Student: The target is a tRNA(adenine(34)) deaminase from ecological metagenomes.

Target sequence: MKSKRLDDCYLYTTFEPCPMCTSAVIWAKMKGIVFGANMNDETEQCPQRIKIRCFNIIKKGTPKLELYSNFMRKECKELLKLCR

Starting nanobody, numbered sequentially: QVQLVESGGGLVQAGGSLRLSCAASGRTDDIYAMGWFRQAPGKEREFVAAIDDLYDNTYYADSVKGRFTISRDNAKNTVYLQMNSLKPEDTAVYYCAAQDDVDYGSYGEGDFDYWGQGTQVTVSS

Backbone model:
């Protein structure tokens, strides 16, 4: 793919993106991120491996991103119980 | 855990100014936004102002726009509320609050996870 941009696209994810995924969004120049459960909703079955909040990465990146949380948070939290 | 400590409240004459401070401690890297609420006697707690840690976006209740300014120290973990042109109706207990969850455009009382003890602001005629 020759295009390095997804500038009209949003990443939708059930769990707050880790630093790797957040950085990928920034490099792809996506418009924003929407997530349901945040890092503090982690479970023993579905832990966050790198405890850096995604907004702490986004604020240091370019271009600026839109960021939305709590999208269906109850439903997303229930899915975290299903991780192995 | 996040702990919030307010300071700077007091008595001031109408038309005067006062600056509130809120210092956060504990897991402060979890704080997405900080803000202020107030509760006058016999009234419900109401939103006053907030500032986020993403791009320092600020939000104000209509009743305080143009008179109050929220800001954050670059060293972070401390938020200020500069209150100018104070009126007797600004008399209230002012509470610092912090949000560890991103909920763009939603600054209701239930959207804040951590609360301070409150500081009294009294504006006399």
């Amino acid at each position: 793919m020759k295009s390095k941009r997804l500038d009209d696209c949003y990443l939708y994810t059930t769990f707050e993106p880790c630093p790797m995924c957040t950085s990928a969004v920034i490099w792809a120049k996506m418009k924003g991120i929407v997530f349901g459960a945040n890092m503090n909703d982690e479970t023993e079955q579905c832990p966050q491996r790198i405890k850096i909040r995604c907004f702490n990465i986004i604020k240091k990146g370019t271009p600026k991103l839109e960021l939305y949380s709590n999208f269906m948070r109850k439903e997303c939290k229930e899915l975290l119980k299903l991780c192995r | 855990q996040v702990q919030l400590v307010e300071s700077g409240g007091g008595l001031v004459q109408a038309g005067g100014s006062l600056r509130l401070s809120c210092a956060a401690s504990g897991r402060t890297d979890d704080i997405y936004a900080m803000g202020w609420f107030r509760q006058a006697p016999g009234k419900e707690r109401e939103f006053v102002a907030a500032i986020d840690d993403l791009y320092d976006n600020t939000y104000y209740a209509d009743s305080v726009k143009g008179r109050f300014t929220i800001s954050r120290d670059n060293a972070k973990n401390t938020v200020y509320l500069q209150m100018n042109s104070l009126k007797p109706e600004d008399t209230a207990v002012y509470y610092c609050a912090a949000q560890d969850d991103v909920d763009y455009g939603s600054y209701g009382e239930g959207d804040f996870d951590y609360w301070g003890q409150g500081t009294q602001v009294t504006v006399s005629s």

Tutor: Every structure and outcome here is computed by a predictive model, and no binding has been measured.

Student: The starting design has no reliable pose, so its contacts are unknown. Would a variant with D53V and Y55F in CDR2 and D101H in CDR3 be preferred for engaging the target?

Tutor: No, the start is predicted to bind better. The variant has no reliable pose either, so contacts can't explain why.

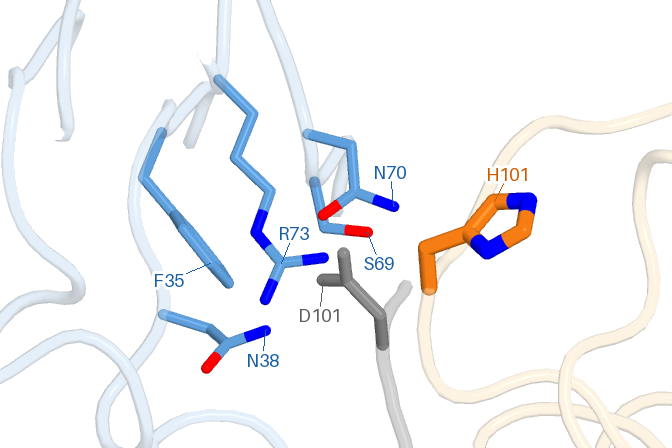
D101H near target F35, N38 and R73, with the old side chain gray, the new one orange and target residues blue. Only one of the repeated predictions is pictured each time, with dashes for its possible hydrogen bonds; the discussion ignores those that don't recur across predictions.

Student: Is D53E with Y55W, enlarging both CDR2 residues, an improvement or a regression?

Tutor: A predicted regression. The placement stays uncertain, and the start remains our baseline.

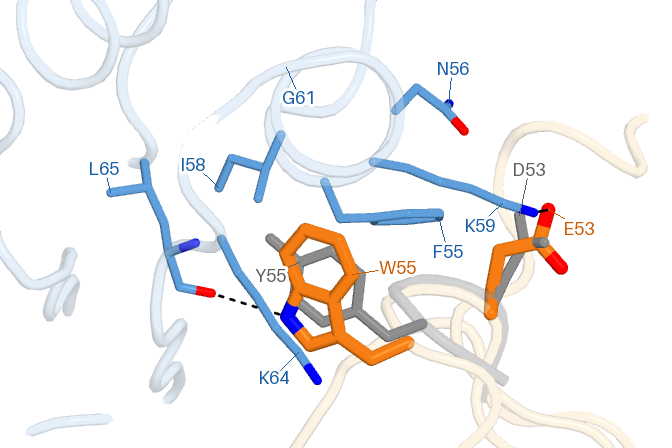
D53E and Y55W near target F55, K59 and K64.

Student: If the binder carried D100Y in CDR3, would binding get stronger?

Tutor: Yes, it is predicted to, and this becomes the baseline. A credible pose appears, with Y100 lying against target N38, N40 and R53. It hydrogen-bonds to N40's side chain and backbone, and its own backbone bonds to R53. Tyrosine probably suits this polar patch by offering both a broad ring and a hydroxyl.

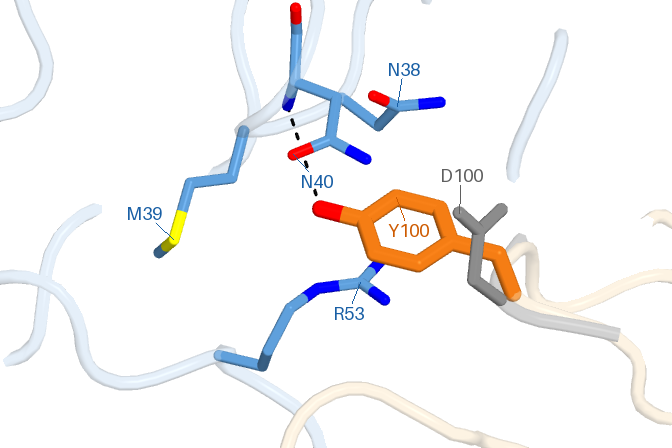
D100Y near target N38, M39, N40 and R53.

Student: In CDR1, I31 only grazes target F55. If we make I31Y, do we lose affinity?

Tutor: No, predicted affinity is kept, though without a gain the baseline stays. The tyrosine also just brushes F55. Binder K76 is no longer near the like-charged target K59, to no evident benefit.

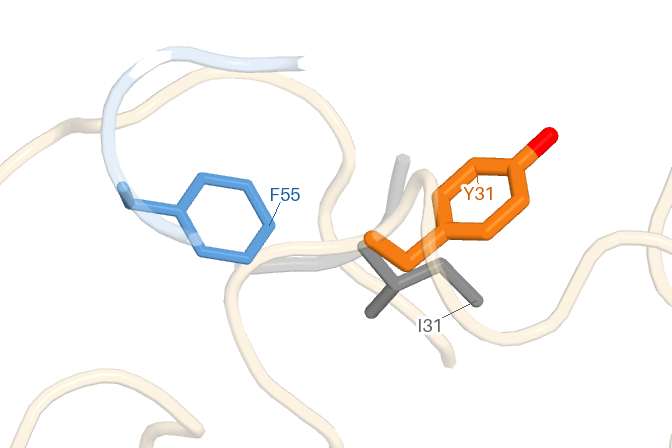
I31Y beside target F55.

Student: Binder L54 rests on target F55, I58 and K59. Binder Y55 lies against target K64 and hydrogen-bonds to L65's backbone. Our D101 bonds to target N38 and forms salt bridges with R53 and R73. Would L54Y, Y55F and D101L together be preferred?

Tutor: No, the baseline is predicted to bind far better, and the variant has no dependable pose. Crowding at 54, the missing hydroxyl at 55 or the missing charge at 101 could each contribute.

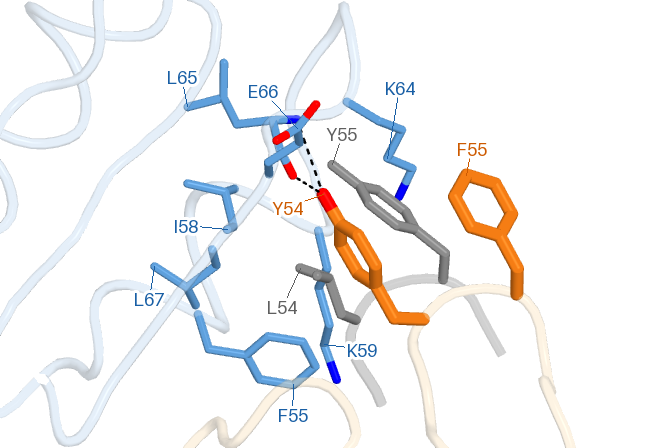
L54Y and Y55F near target F55, I58, K59, K64 and L65.

Student: In CDR1, D29's backbone bonds to target N56, while I31 skims target F55 and Y32 leans on it. Are D29E, I31Y and Y32F together a step forward or back?

Tutor: A predicted step forward, and all three enter the baseline. Their contacts look unchanged, while binder D53 stops packing on target F55 and K59, and binder K76 again leaves K59's vicinity. None of that clearly explains the gain. I31Y was neutral alone, which suggests the other mutations or the combination.

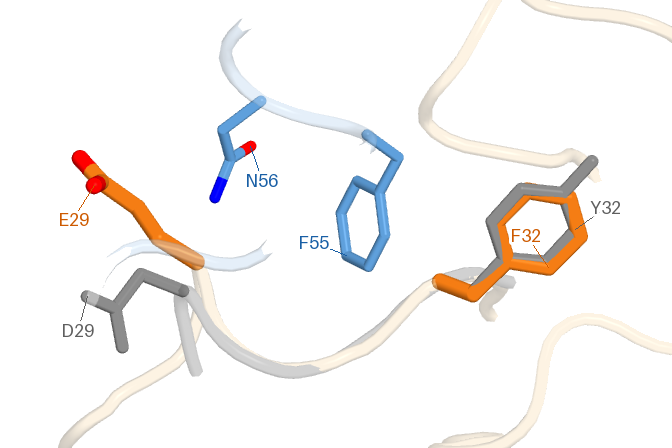
D29E and Y32F near target F55 and N56.

Student: G108 in CDR3 makes no lasting target contact. Would G108L strengthen binding?

Tutor: No, predicted binding stays about the same. The leucine finds no steady partner, and although binder Y104 gains contact with target L67, we keep glycine.

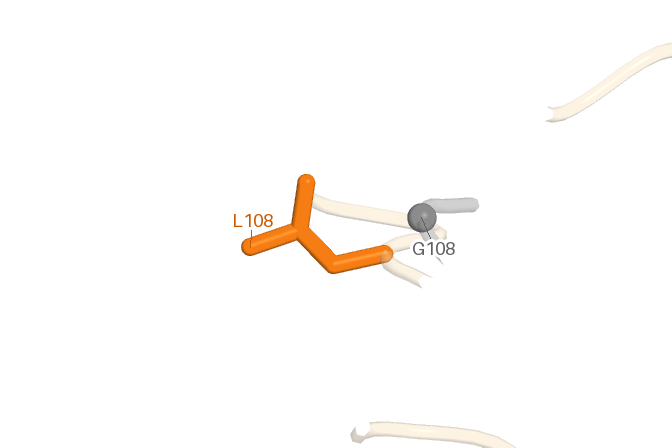
G108L, with no target residue close enough to draw.

Student: Binder F32 sits against target F55, and binder L54 against target F55, I58, K59 and L67. Do F32Q and L54Y together cost affinity?

Tutor: Yes, predicted affinity falls. Q32 still meets F55, but Y54 keeps only F55 and K59, and new contacts from binder D30 and D53 don't compensate. Leucine may fit the hydrophobic patch better, or the polar glutamine may be a poorer partner for F55.

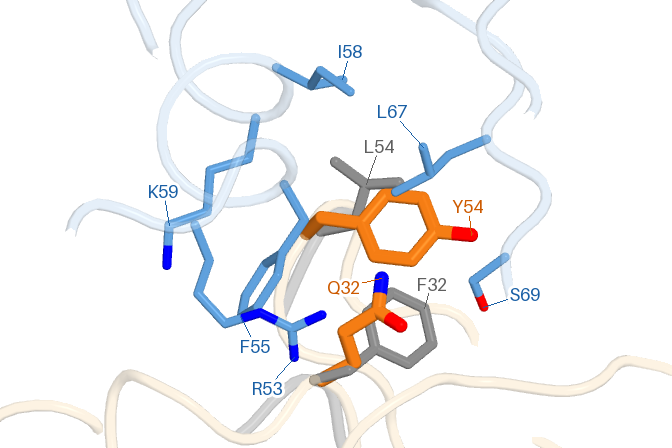
F32Q and L54Y near target F55, I58, K59 and L67.

Student: Binder D30's backbone bonds to target R53, binder D53 forms a salt bridge with target K59, and binder Y55 holds target K64 and L65. Would D30A, D53W and Y55D be favored over the baseline?

Tutor: No, the baseline is predicted to bind much better, and the model can't place the variant with confidence. Giving up both the salt bridge and the tyrosine ring is a plausible cause, though no mutation is isolated.

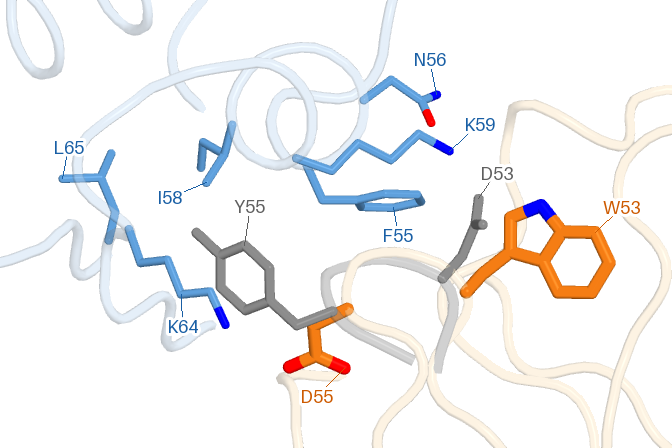
D53W and Y55D near target F55, K59, K64 and L65, with the variant laid onto the earlier design's pose.

Student: S106 in CDR3 has no steady contact with the target. Is S106T an improvement or a regression?

Tutor: Neither; it is predicted to perform on par, so serine stays. Threonine has no steady contact either, so its extra methyl probably has little to act on.

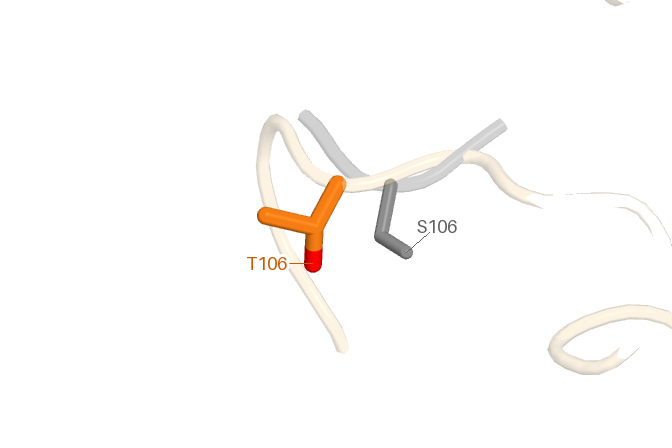
S106T, with no target residue within drawing range.

Student: Our Y31 touches target F55 only lightly. Would binding get stronger with Y31Q?

Tutor: No, it is expected to stay about level, and Y31 remains. Glutamine is just as marginal, though binder D30 now rests against target R53. Isoleucine, tyrosine and glutamine all seem tolerated here, probably because the position is peripheral.

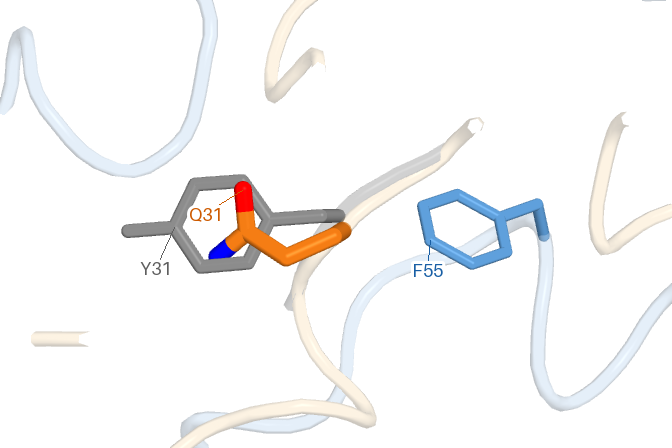
Y31Q beside target F55.

Student: Binder Y100 engages target N38, N40 and R53, our D101 bonds to N38, and our S106 has no steady partner. Do we lose affinity with Y100D, D101T and S106T?

Tutor: Yes, predicted affinity falls sharply, and the pose becomes unreliable. S106T was harmless alone, so suspicion falls on positions 100 and 101.

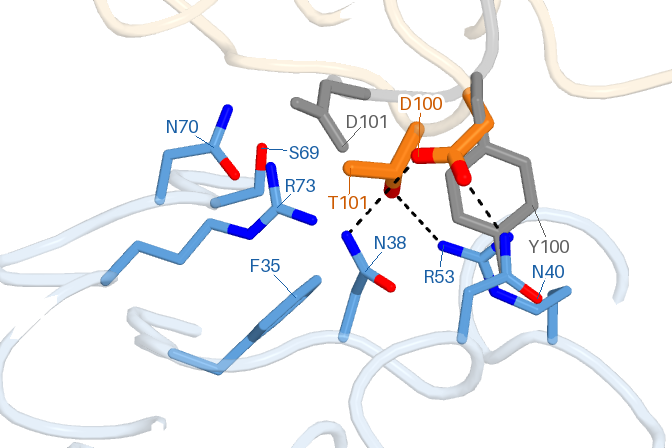
Y100D and D101T near target N38, N40, R53 and R73.

Student: Binder D53 pairs with target K59, binder Y55 with target K64 and L65, and binder D101 with target N38. Would D53Y, Y55D and D101L together be preferred?

Tutor: No, the baseline is far ahead in predicted binding, and no trustworthy pose remains. Three contacting side chains change character at once, so we can't apportion the loss.

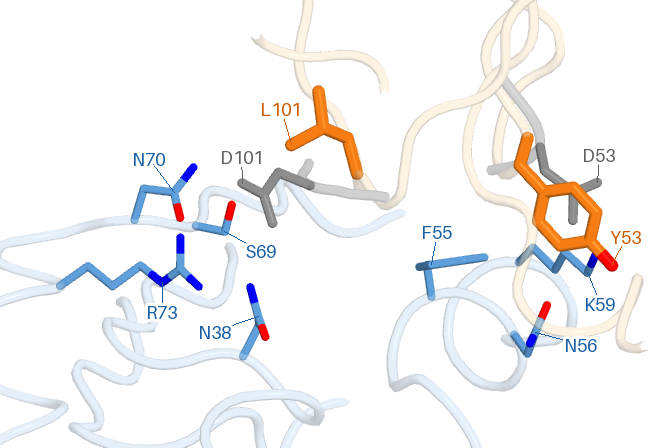
D53Y and D101L near target N38, F55, K59 and R73, with the variant laid onto the earlier design's pose.

Student: Is Y100D alone, replacing the ring that lies on target N38, N40 and R53, an improvement or a regression?

Tutor: A large predicted regression, with no convincing pose left. This isolates position 100. An aspartate might seem a good match for target R53, but it probably can't replace the ring's packing or reach N40 in the same way.

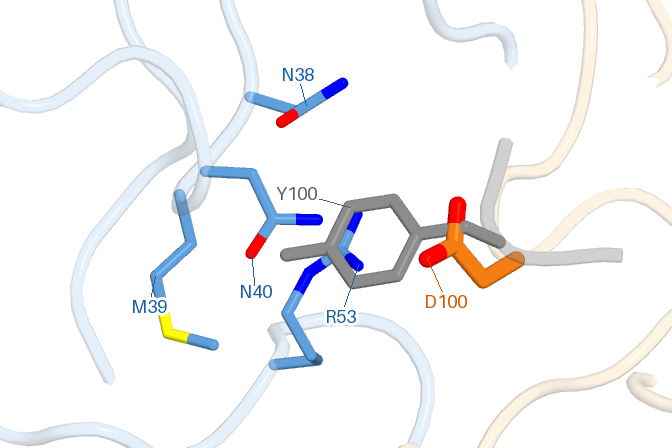
Y100D near target N38, M39, N40 and R53.

Student: Neither Q99 nor D103 in CDR3 holds a steady target contact. Would Q99M with D103S strengthen binding?

Tutor: Yes, predicted binding gets stronger, and both join the baseline. Neither new residue makes a steady contact, and binder Y104 even loses its packing on target Y68, so contacts don't explain it. An effect on the loop's shape or charge is possible.

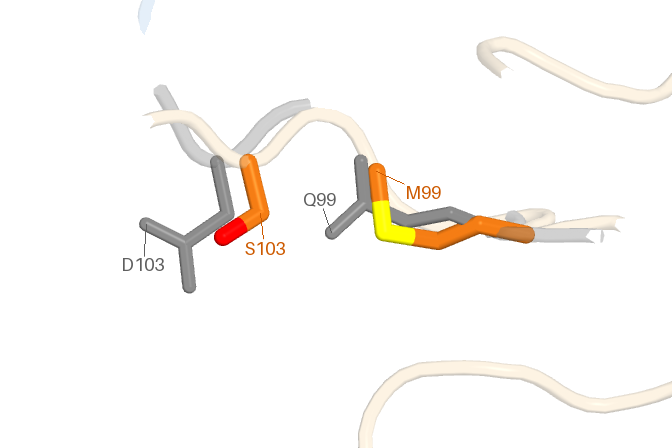
Q99M and D103S, with no target residue near enough to show.

Student: Y104 in CDR3 hydrogen-bonds to the backbone of target L67. If we make Y104F, do we lose affinity?

Tutor: Yes, predicted affinity falls. F104 settles against target V34, Y68 and F71, and binder D30 and D101 add some packing. However, the bond to L67 is gone, binder V102 leaves L67, and binder Y100 loses its bond to target N40's backbone. The hydroxyl probably helps hold the whole loop in place.

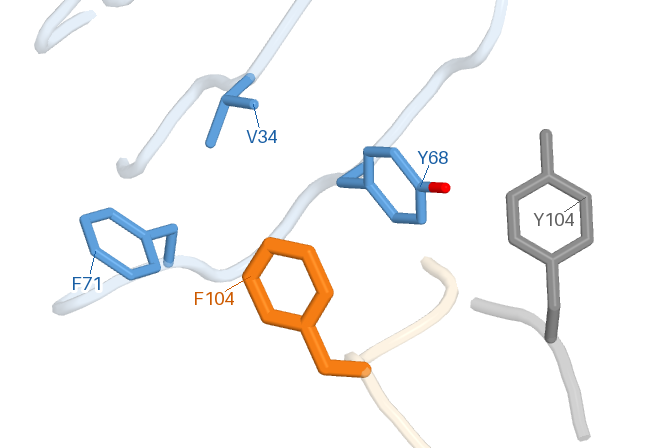
Y104F near target V34, Y68 and F71, with the old binder laid onto the new pose.

Student: Which design comes out best overall?

Tutor: The one carrying D29E, I31Y, Y32F, Q99M, D100Y and D103S. It is predicted to bind far better than the start, with moderate confidence in the interface.

Final sequence: QVQLVESGGGLVQAGGSLRLSCAASGRTEDYFAMGWFRQAPGKEREFVAAIDDLYDNTYYADSVKGRFTISRDNAKNTVYLQMNSLKPEDTAVYYCAAMYDVSYGSYGEGDFDYWGQGTQVTVSS

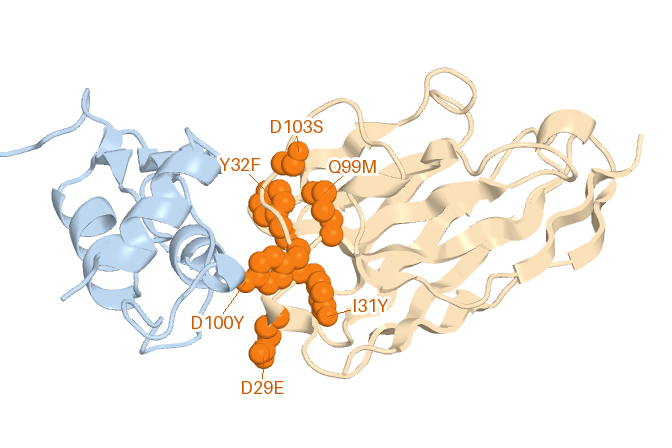
The whole final complex, with the target pale blue, the binder pale orange and side chains that differ from the start as orange spheres.

Student: What does this target want from a binder?

Tutor: The predictions most clearly favor two CDR3 tyrosines: Y100 against target N38, N40 and R53, and Y104 with its hydroxyl on target L67's backbone. Between them, binder D101 hydrogen-bonds to target N70 in this design, while binder V102 rests on target L67 and bonds through its backbone to S69.

In CDR2, they favor an acid at 53 for target K59, a leucine at 54 for target F55, I58 and L67, and a tyrosine at 55 for target K64 and L65. These positions, like 101, were only changed in groups, so each preference is less certain. CDR1 adds a ring at 32 against target F55 and backbone bonds from 29 and 30 to target N56 and R53.

Binder positions 31, 106 and 108 tolerate the swaps tried, and M99 with S103 appears to help indirectly. The changes to avoid are aspartate at 100, phenylalanine at 104, and replacing several of the contacting residues at 53, 54, 55 and 101 at once.